The starting design is a helical minibinder of 63 residues, for which modelling finds no reliable placement on its target, a pentatricopeptide repeat-containing protein from Rotaria magnacalcarata. No experiment stands behind the structures or binding outcomes described here; all are predictions.

Target sequence: MSDINGLIDCLFFCLRKGKCGSIENAKNVFNLVVDRDTITYNAMINSFALNGMGTQAVELYREMPNNLRDHISQICVLNACSHAGLLHEARTIFNEISLKTESIITTMVDCLSRLFMFDEAQKLIEDYEKTNTPSIVMYS

Starting binder sequence: QSPPAGYLESLRELIRVARGAPPGEAAALQADFYELFDLLFNVDELVVESYRRRRRRRRRRRQ

Co-folded model of the target and the binder:
């Protein structure tokens, strides 16, 4: 139906209105969308993250077809893990990401820091900066 | 959208300070760190902008 695009618009409306009051409505709308695309999945994953439902965000990310997962999908699920304290899942997902951009690194550092994994967070920053700068020694 | 320039540098310094703090103070710094990340790197805006781009493409296809 022209209503598939209307359903996606409705999903984003529910997600923008609020966290707790619209999450069940957003889930119902999400379930009605046929041929879900990357944007639809990412919106629902992010909504779970904002509502403290990290386990559900990870489950949805895992159900998401691999070919639909993109850079934003990866940020959304890592952020959900960060807010929910899902350290094991965060590490697993992070290791699966082949292209670790600055945004991905930043999201994972935030997750590790929230969970007091400071040695791991610092090493991750150092490893990233080593790859993206000729020499840290000159500047530190 | 990418984090602001120097954000990883700021995270590294915050981690250094947190590691040197007494345990109770480390938790307070951690809370401040969460607020800074959410303020400076807005995941919700990334998702909303991707939807806006999709909607603009949909309108062009209707014409």
């Amino acid at each position: 139906m022209s209503d598939i695009n209307g359903l996606i618009d409705c999903l984003f409306f529910c997600l923008r209105k609020g966290k707790c009051g619209s999450i069940e409505n957003a889930k119902n709308v999400f379930n009605l969308v046929v041929d879900r695309d990357t944007i639809t999945y990412n919106a629902m994953i992010n909504s779970f993250a904002l509502n403290g439902m990290g386990t559900q965000a990870v489950e949805l990310y895992r159900e998401m077809p691999n070919n639909l997962r993109d850079h934003i999908s990866q940020i959304c699920v890592l952020n959900a893990c960060s807010h929910a304290g899902l350290l094991h899942e965060a590490r697993t997902i992070f290791n699966e990401i082949s292209l670790k951009t600055e945004s991905i690194i930043t999201t994972m550092v935030d997750c590790l820091s929230r969970l007091f994994m400071f040695d791991e967070a610092q090493k991750l920053i150092e490893d990233y900066e080593k790859t993206n700068t000729p020499s840290i020694v000159m500047y530190s | 959208q990418s984090p602001p320039a120097g954000y990883l540098e700021s995270l590294r310094e915050l981690i250094r300070v947190a590691r040197g703090a007494p345990p109770g103070e480390a938790a307070a710094l951690q809370a401040d760190f969460y607020e800074l990340f959410d303020l400076l790197f807005n995941v919700d805006e990334l998702v909303v902008e991707s939807y806006r781009r999709r909607r603009r493409r949909r309108r062009r296809r209707r014409q």

Each design mutates the current lead, the best binder so far, which at first is the starting design.

## Design 1: positions 48 and 58

Mutating valine 48 to isoleucine and arginine 58 to serine is, in sum, a neutral change for predicted binding. Both lie in helix 3. Neither version docks convincingly, so there are no contacts to compare, and the starting design stays.

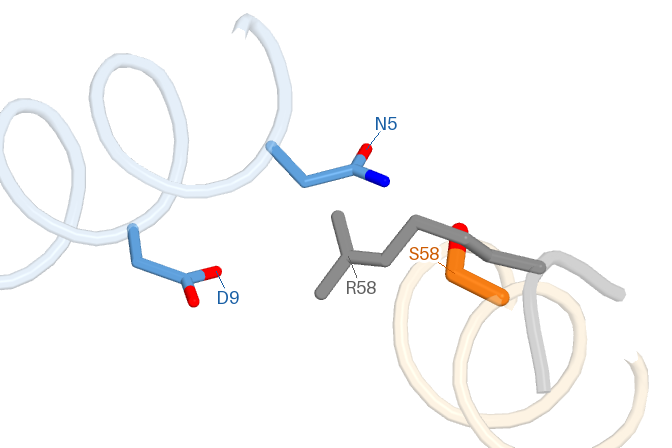
Arginine 58 to serine near target Asn5 and Asp9, with the old side chain gray, the new one orange and target residues blue. In every panel, a dashed line is a polar contact in that particular model; the description keeps to bonds found in a majority of the models.

## Design 2: positions 19, 30, 37 and 43

Against the current lead, arginine 19 to tyrosine, glutamine 30 to arginine, phenylalanine 37 to tyrosine and valine 43 to methionine are predicted to give a poorer binder. These mutations, spanning all three helices, are dropped; with placement still uncertain, contacts cannot explain the decline.

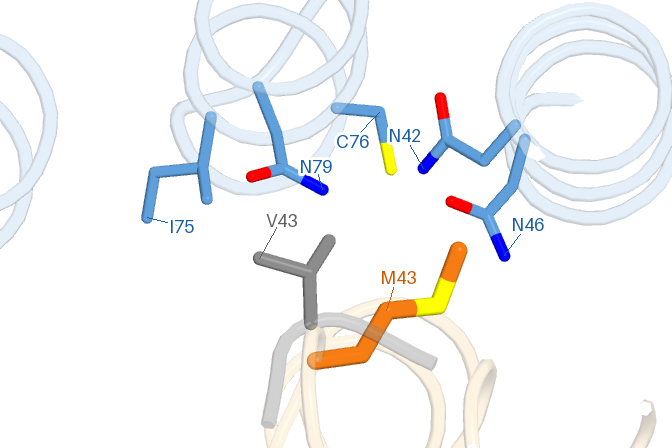
Valine 43 to methionine, with target Ile75, Cys76 and Asn79.

## Design 3: positions 27 and 58

By the model's reckoning, the variant with alanine 27 to phenylalanine and arginine 58 to valine binds about as well as the current lead. These changes to helices 2 and 3 leave the docking unresolved and are not kept.

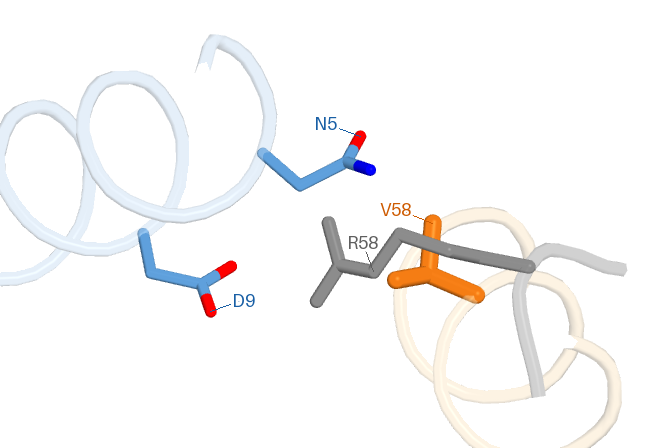
Arginine 58 to valine, with target Asn5 and Asp9.

## Design 4: positions 45, 48 and 62

If the binder acquires glutamate 45 to aspartate, valine 48 to glutamate and arginine 62 to lysine, the complex is expected to be more stable. A credible binding mode appears, in which Glu48 on helix 3 forms a salt bridge with target Arg16. Binder Asp45 and Lys62 make no lasting contact, so this charge pair, impossible for valine or isoleucine, is the likeliest cause, though it is not tested alone. All three carry forward.

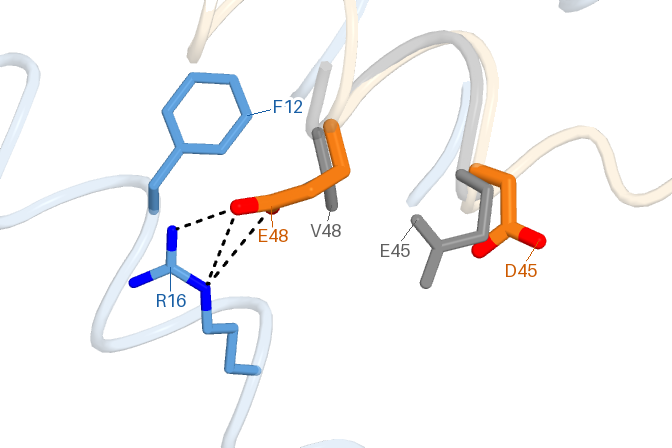
Valine 48 to glutamate and glutamate 45 to aspartate, with target Phe12 and Arg16.

## Design 5: positions 9, 26 and 43

For glutamate 9 to leucine, alanine 26 to glutamate and valine 43 to leucine, the computed verdict is neutral. Binder Leu9 only grazes target Ile136, while position 26 still rests on target Phe116 and position 43 on target Ile75, Cys76 and Asn79. That patch seems to accept either aliphatic side chain. The current lead stands.

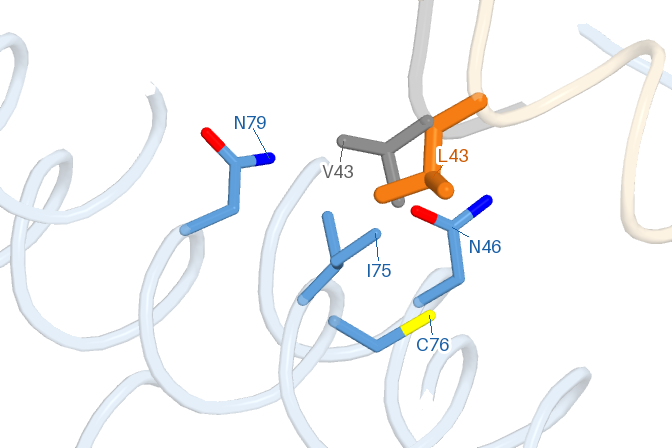
Valine 43 to leucine, with target Asn46, Ile75, Cys76 and Asn79.

## Design 6: positions 9 and 50

Glutamate 9 to isoleucine with serine 50 to tyrosine is predicted to leave the binder poorer than the current lead. It no longer docks reliably. Binder Ser50 only brushes target Ile39 and Ile72, and a bulky ring may not fit there, although the two effects are not separated. Both are discarded.

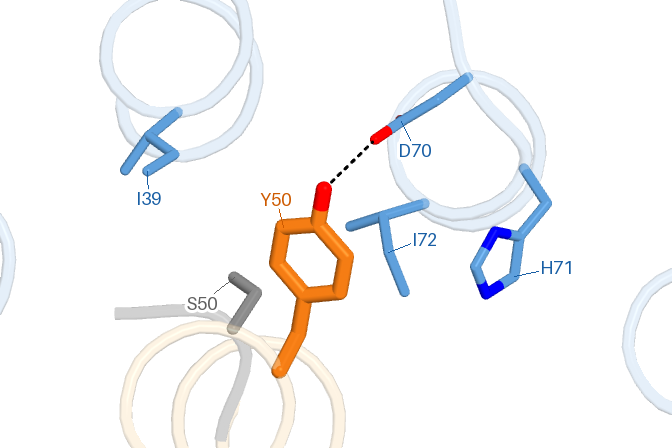
Serine 50 to tyrosine, with target Ile39, Asp70, His71 and Ile72.

## Design 7: positions 12 and 34

The model rates arginine 12 to glutamine with tyrosine 34 to glycine about level with the current lead. Binder Gln12 still lies against target Ile125. Binder Gly34 gives up the ring's packing on target His83 and Arg114, only skimming the latter, which suggests the ring is dispensable. Neither mutation is kept.

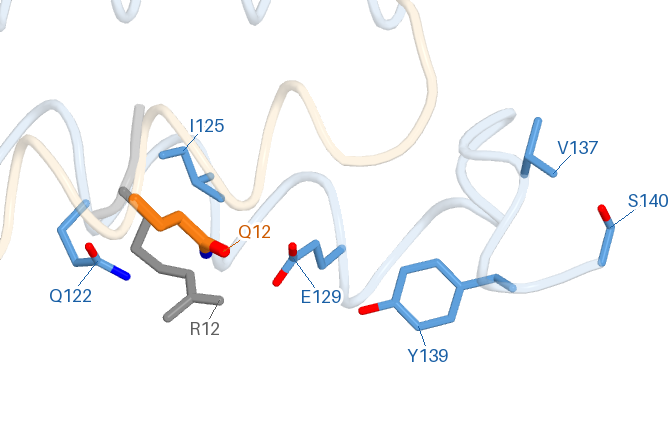
Arginine 12 to glutamine, with target Gln122, Ile125 and Glu129.

## Design 8: positions 15, 44 and 51

With isoleucine 15 to tryptophan, aspartate 44 to leucine and tyrosine 51 to tryptophan, the complex is expected to be far less stable. Beforehand, binder Ile15 rests on target Phe118 and binder Asp44 hydrogen-bonds to target Asn46. Binder Tyr51 packs against target Ile8, Asp9 and Phe12, also hydrogen-bonding to that aspartate. The variant has no dependable placement, plausibly through added bulk and lost polar bonds, and is set aside.

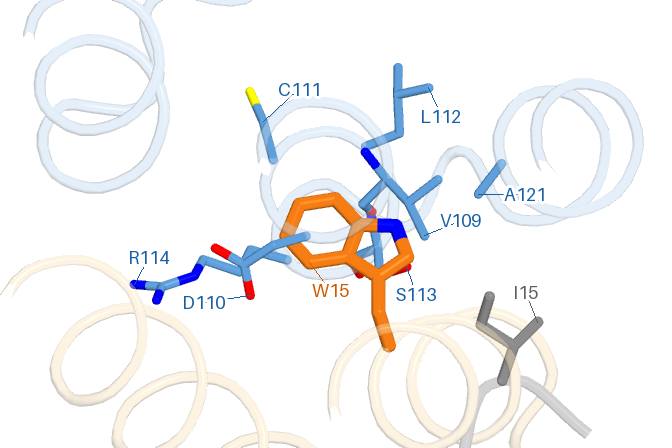
Isoleucine 15 to tryptophan, laid onto the earlier design's pose, with target Val109, Ser113 and Ala121.

## Design 9: positions 19, 30, 34 and 44

Taken together, arginine 19 to lysine, glutamine 30 to isoleucine, tyrosine 34 to alanine and aspartate 44 to threonine are a predicted improvement. Binder Lys19 preserves arginine's contacts with the target: packing on Phe118, a salt bridge to Asp119 and a hydrogen bond to Gln122. On helix 2, Ile30 trades a hydrogen bond to the target backbone for wider packing across target Ser113, Arg114, Phe116 and Phe118, while Ala34 makes a backbone hydrogen bond to target Arg114. Binder Thr44 keeps the bond to target Asn46 and adds packing on target Leu15 and Arg16. Extra nonpolar contact may explain the gain, but no single mutation can be credited. All four carry forward.

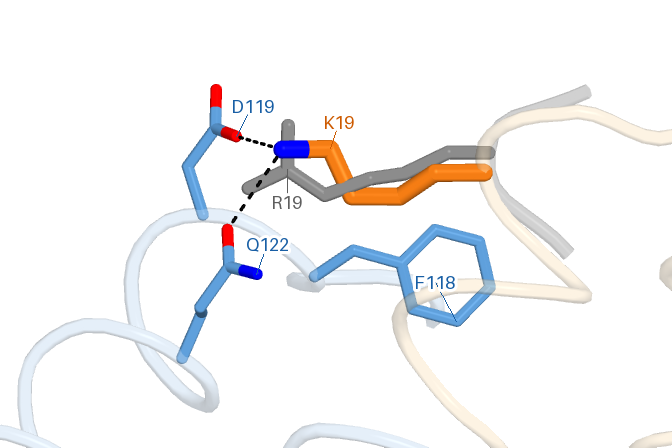
Arginine 19 to lysine, with target Phe118, Asp119 and Gln122.

## Design 10: positions 38, 43 and 48

Relative to the current lead, aspartate 38 to glutamine, valine 43 to leucine and glutamate 48 to phenylalanine are predicted to weaken binding. Binder Gln38 retains a hydrogen bond to target His83 but loses the salt bridge to target Arg114. Binder Phe48 spreads over target Phe12, Leu15 and Arg16, yet that arginine loses its bridges to binder positions 45 and 48. Since binder Leu43 keeps valine's contacts, the lost charge pairs probably matter most. The set is dropped.

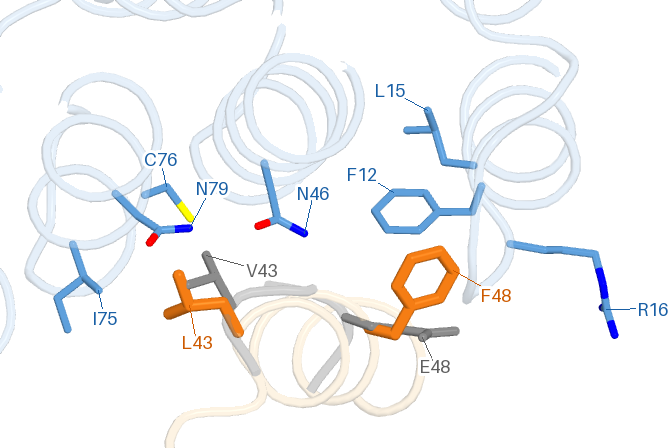
Valine 43 to leucine and glutamate 48 to phenylalanine, with target Phe12, Arg16, Ile75 and Asn79.

## Design 11: positions 30, 34 and 48

As modelled, isoleucine 30 to asparagine, alanine 34 to lysine and glutamate 48 to glutamine make a far weaker binder than the current lead. Binder Asn30 loses touch with target Ser113 and Phe118, binder Lys34 puts a positive charge beside target Arg114, and binder Gln48 reduces the salt bridge with target Arg16 to a hydrogen bond. Each could contribute, and none is kept.

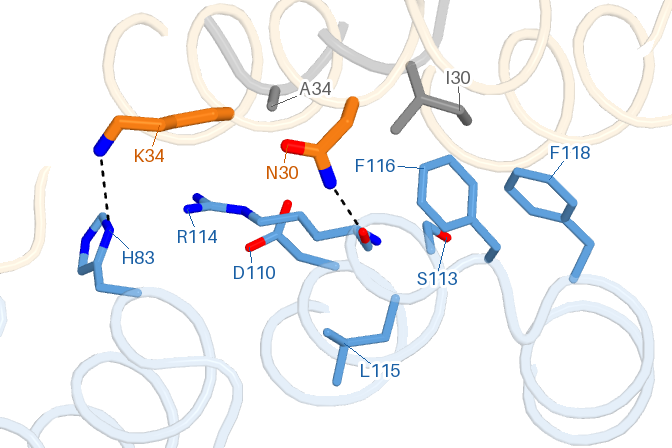
Isoleucine 30 to asparagine and alanine 34 to lysine, with target Ser113, Arg114, Phe116 and Phe118.

## Design 12: position 4

On mutating proline 4 to alanine, the complex is expected to become more stable. Proline makes no persistent contact, whereas alanine settles against target Glu102 and Ser103. Helix 1 seems to reseat: binder Leu11 and Ile15 gain contacts as binder Pro3 and Tyr7 lose some, perhaps because the backbone is freed from proline's ring. This lone mutation accounts for the gain and is retained.

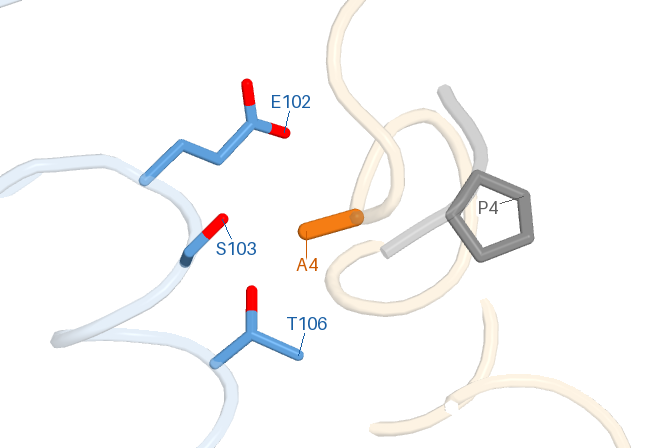
Proline 4 to alanine, the old binder laid onto the new pose, with target Glu102, Ser103 and Thr106.

## Design 13: positions 12 and 14

The predicted result of arginine 12 to aspartate with leucine 14 to valine is a large improvement. Position 12, in helix 1, exchanges packing on target Ile125 and a salt bridge to target Glu129 for a hydrogen bond to target Gln122. Position 14 has no sustained contact either way, while binder Ser2 gains a hydrogen bond to target Glu102. Shorter side chains may let the helix settle differently, but the contacts do not explain so large a gain. Both carry forward.

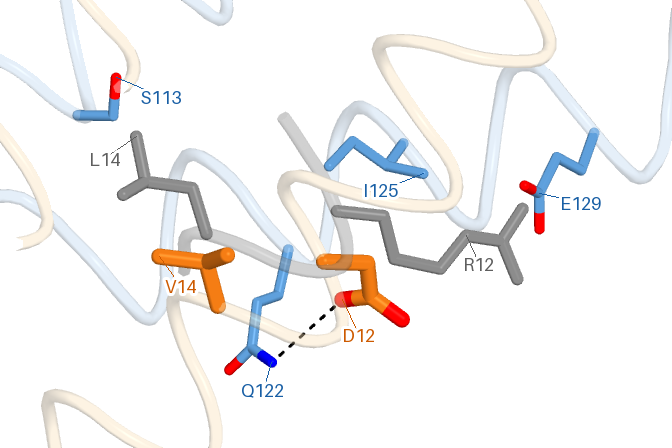
Arginine 12 to aspartate and leucine 14 to valine, with target Ser113, Gln122, Ile125 and Glu129.

## Design 14: positions 2, 41 and 50

Against the current lead, serine 2 to valine, phenylalanine 41 to methionine and serine 50 to glutamine are predicted to give a far poorer binder. Docking becomes uncertain. Valine lacks the hydroxyl that could bond to target Glu102, methionine replaces a ring resting on target Thr106, and glutamine adds bulk near target Ile39 and Ile72. The effects are confounded, and all three are dropped.

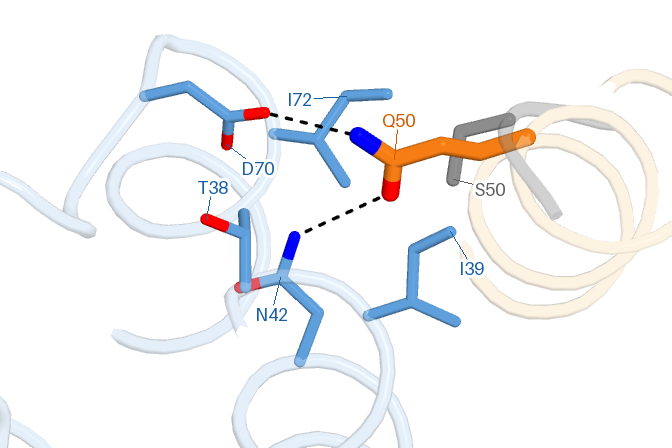
Serine 50 to glutamine, with target Ile39, Asn42 and Ile72.

## Design 15: positions 4, 12, 37 and 54

By the model's estimate, alanine 4 to leucine, aspartate 12 to phenylalanine, phenylalanine 37 to isoleucine and arginine 54 to phenylalanine yield a much weaker binder than the current lead. Binder Leu4 still meets target Glu102, but position 12 loses its hydrogen bond to target Gln122, and position 54 its salt bridge to target Asp37. Binder Ile37 scarcely reaches target Asp110, whereas the ring covers target Thr106, Thr107 and Asp110. These losses presumably outweigh the new packing, and the set is discarded.

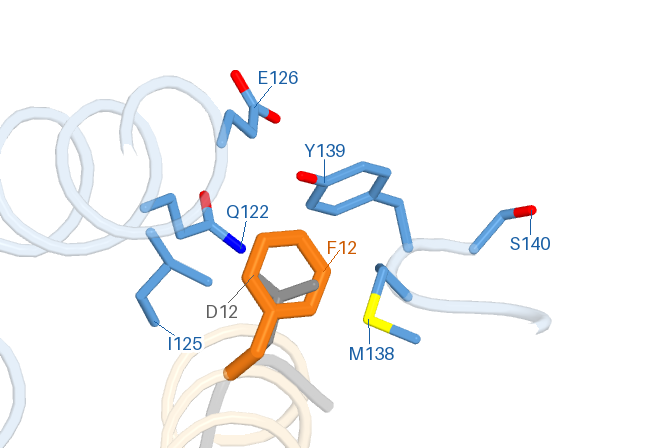
Aspartate 12 to phenylalanine, with target Gln122, Ile125 and Met138.

## Design 16: position 41

Given phenylalanine 41 to methionine alone, the complex is expected to be far less stable. This residue, in the loop between helices 2 and 3, leans on target Thr106, and with methionine no trustworthy placement remains. The rigid ring may brace the loop as a flexible chain cannot. The mutation is rejected, and could by itself explain design 14.

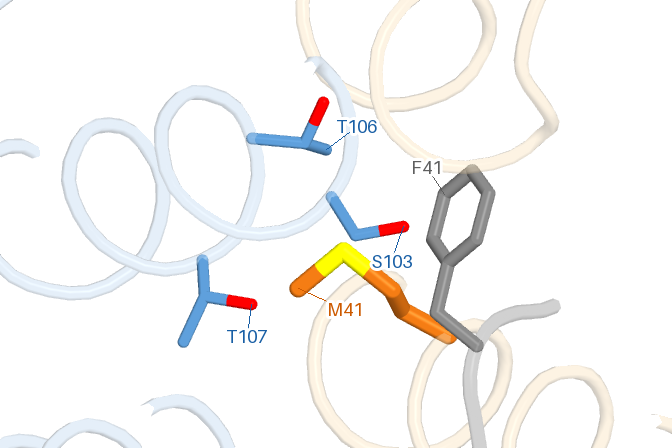
Phenylalanine 41 to methionine, laid onto the earlier design's pose, with target Ser103, Thr106 and Thr107.

## The resulting interface

Design 13 is best overall, with far better predicted binding than the start and a confidently modelled interface. It combines the mutations of designs 4, 9, 12 and 13.

Final binder sequence: QSPAAGYLESLDEVIRVAKGAPPGEAAALIADFAELFDLLFNVTDLVEESYRRRRRRRRRRKQ

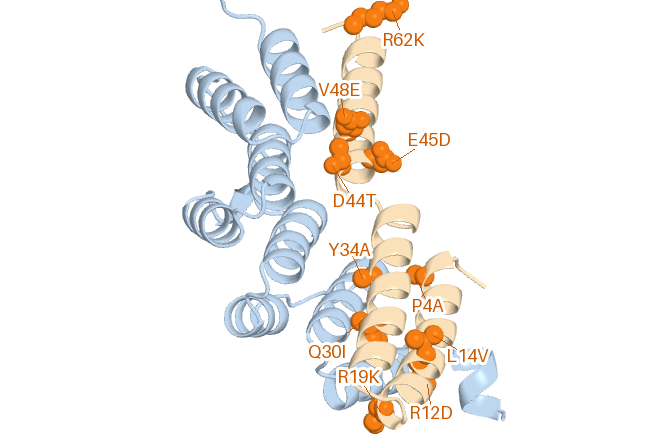
The whole final complex, with the target pale blue, the binder pale orange and side chains that differ from the start as orange spheres.

The predictions favor a binder that complements the target's charges: acidic residues at 38 and 48 for target Arg114 and Arg16, and basic ones at 19, 54 and 55 for target Asp119, Asp37 and Asp9. They also favor short hydrogen-bonding side chains at 12 and 44, facing target Gln122 and Asn46.

For packing, the favored binder has aliphatic residues at 8 against target Val109 and Ile125, at 15 and 30 around target Phe118, and at 43 against target Ile75. It keeps phenylalanines at 37 and 41 beside target Thr106, tyrosine at 51 by target Asp9 and Phe12, and small alanines at 4 and 34.

The clearest things to avoid are methionine at 41 and proline at 4, the only positions tested singly. Grouped mutations argue more tentatively against positive charge at 34, neutralizing 38, 48 or 54, and extra bulk at 15, 50 or 51.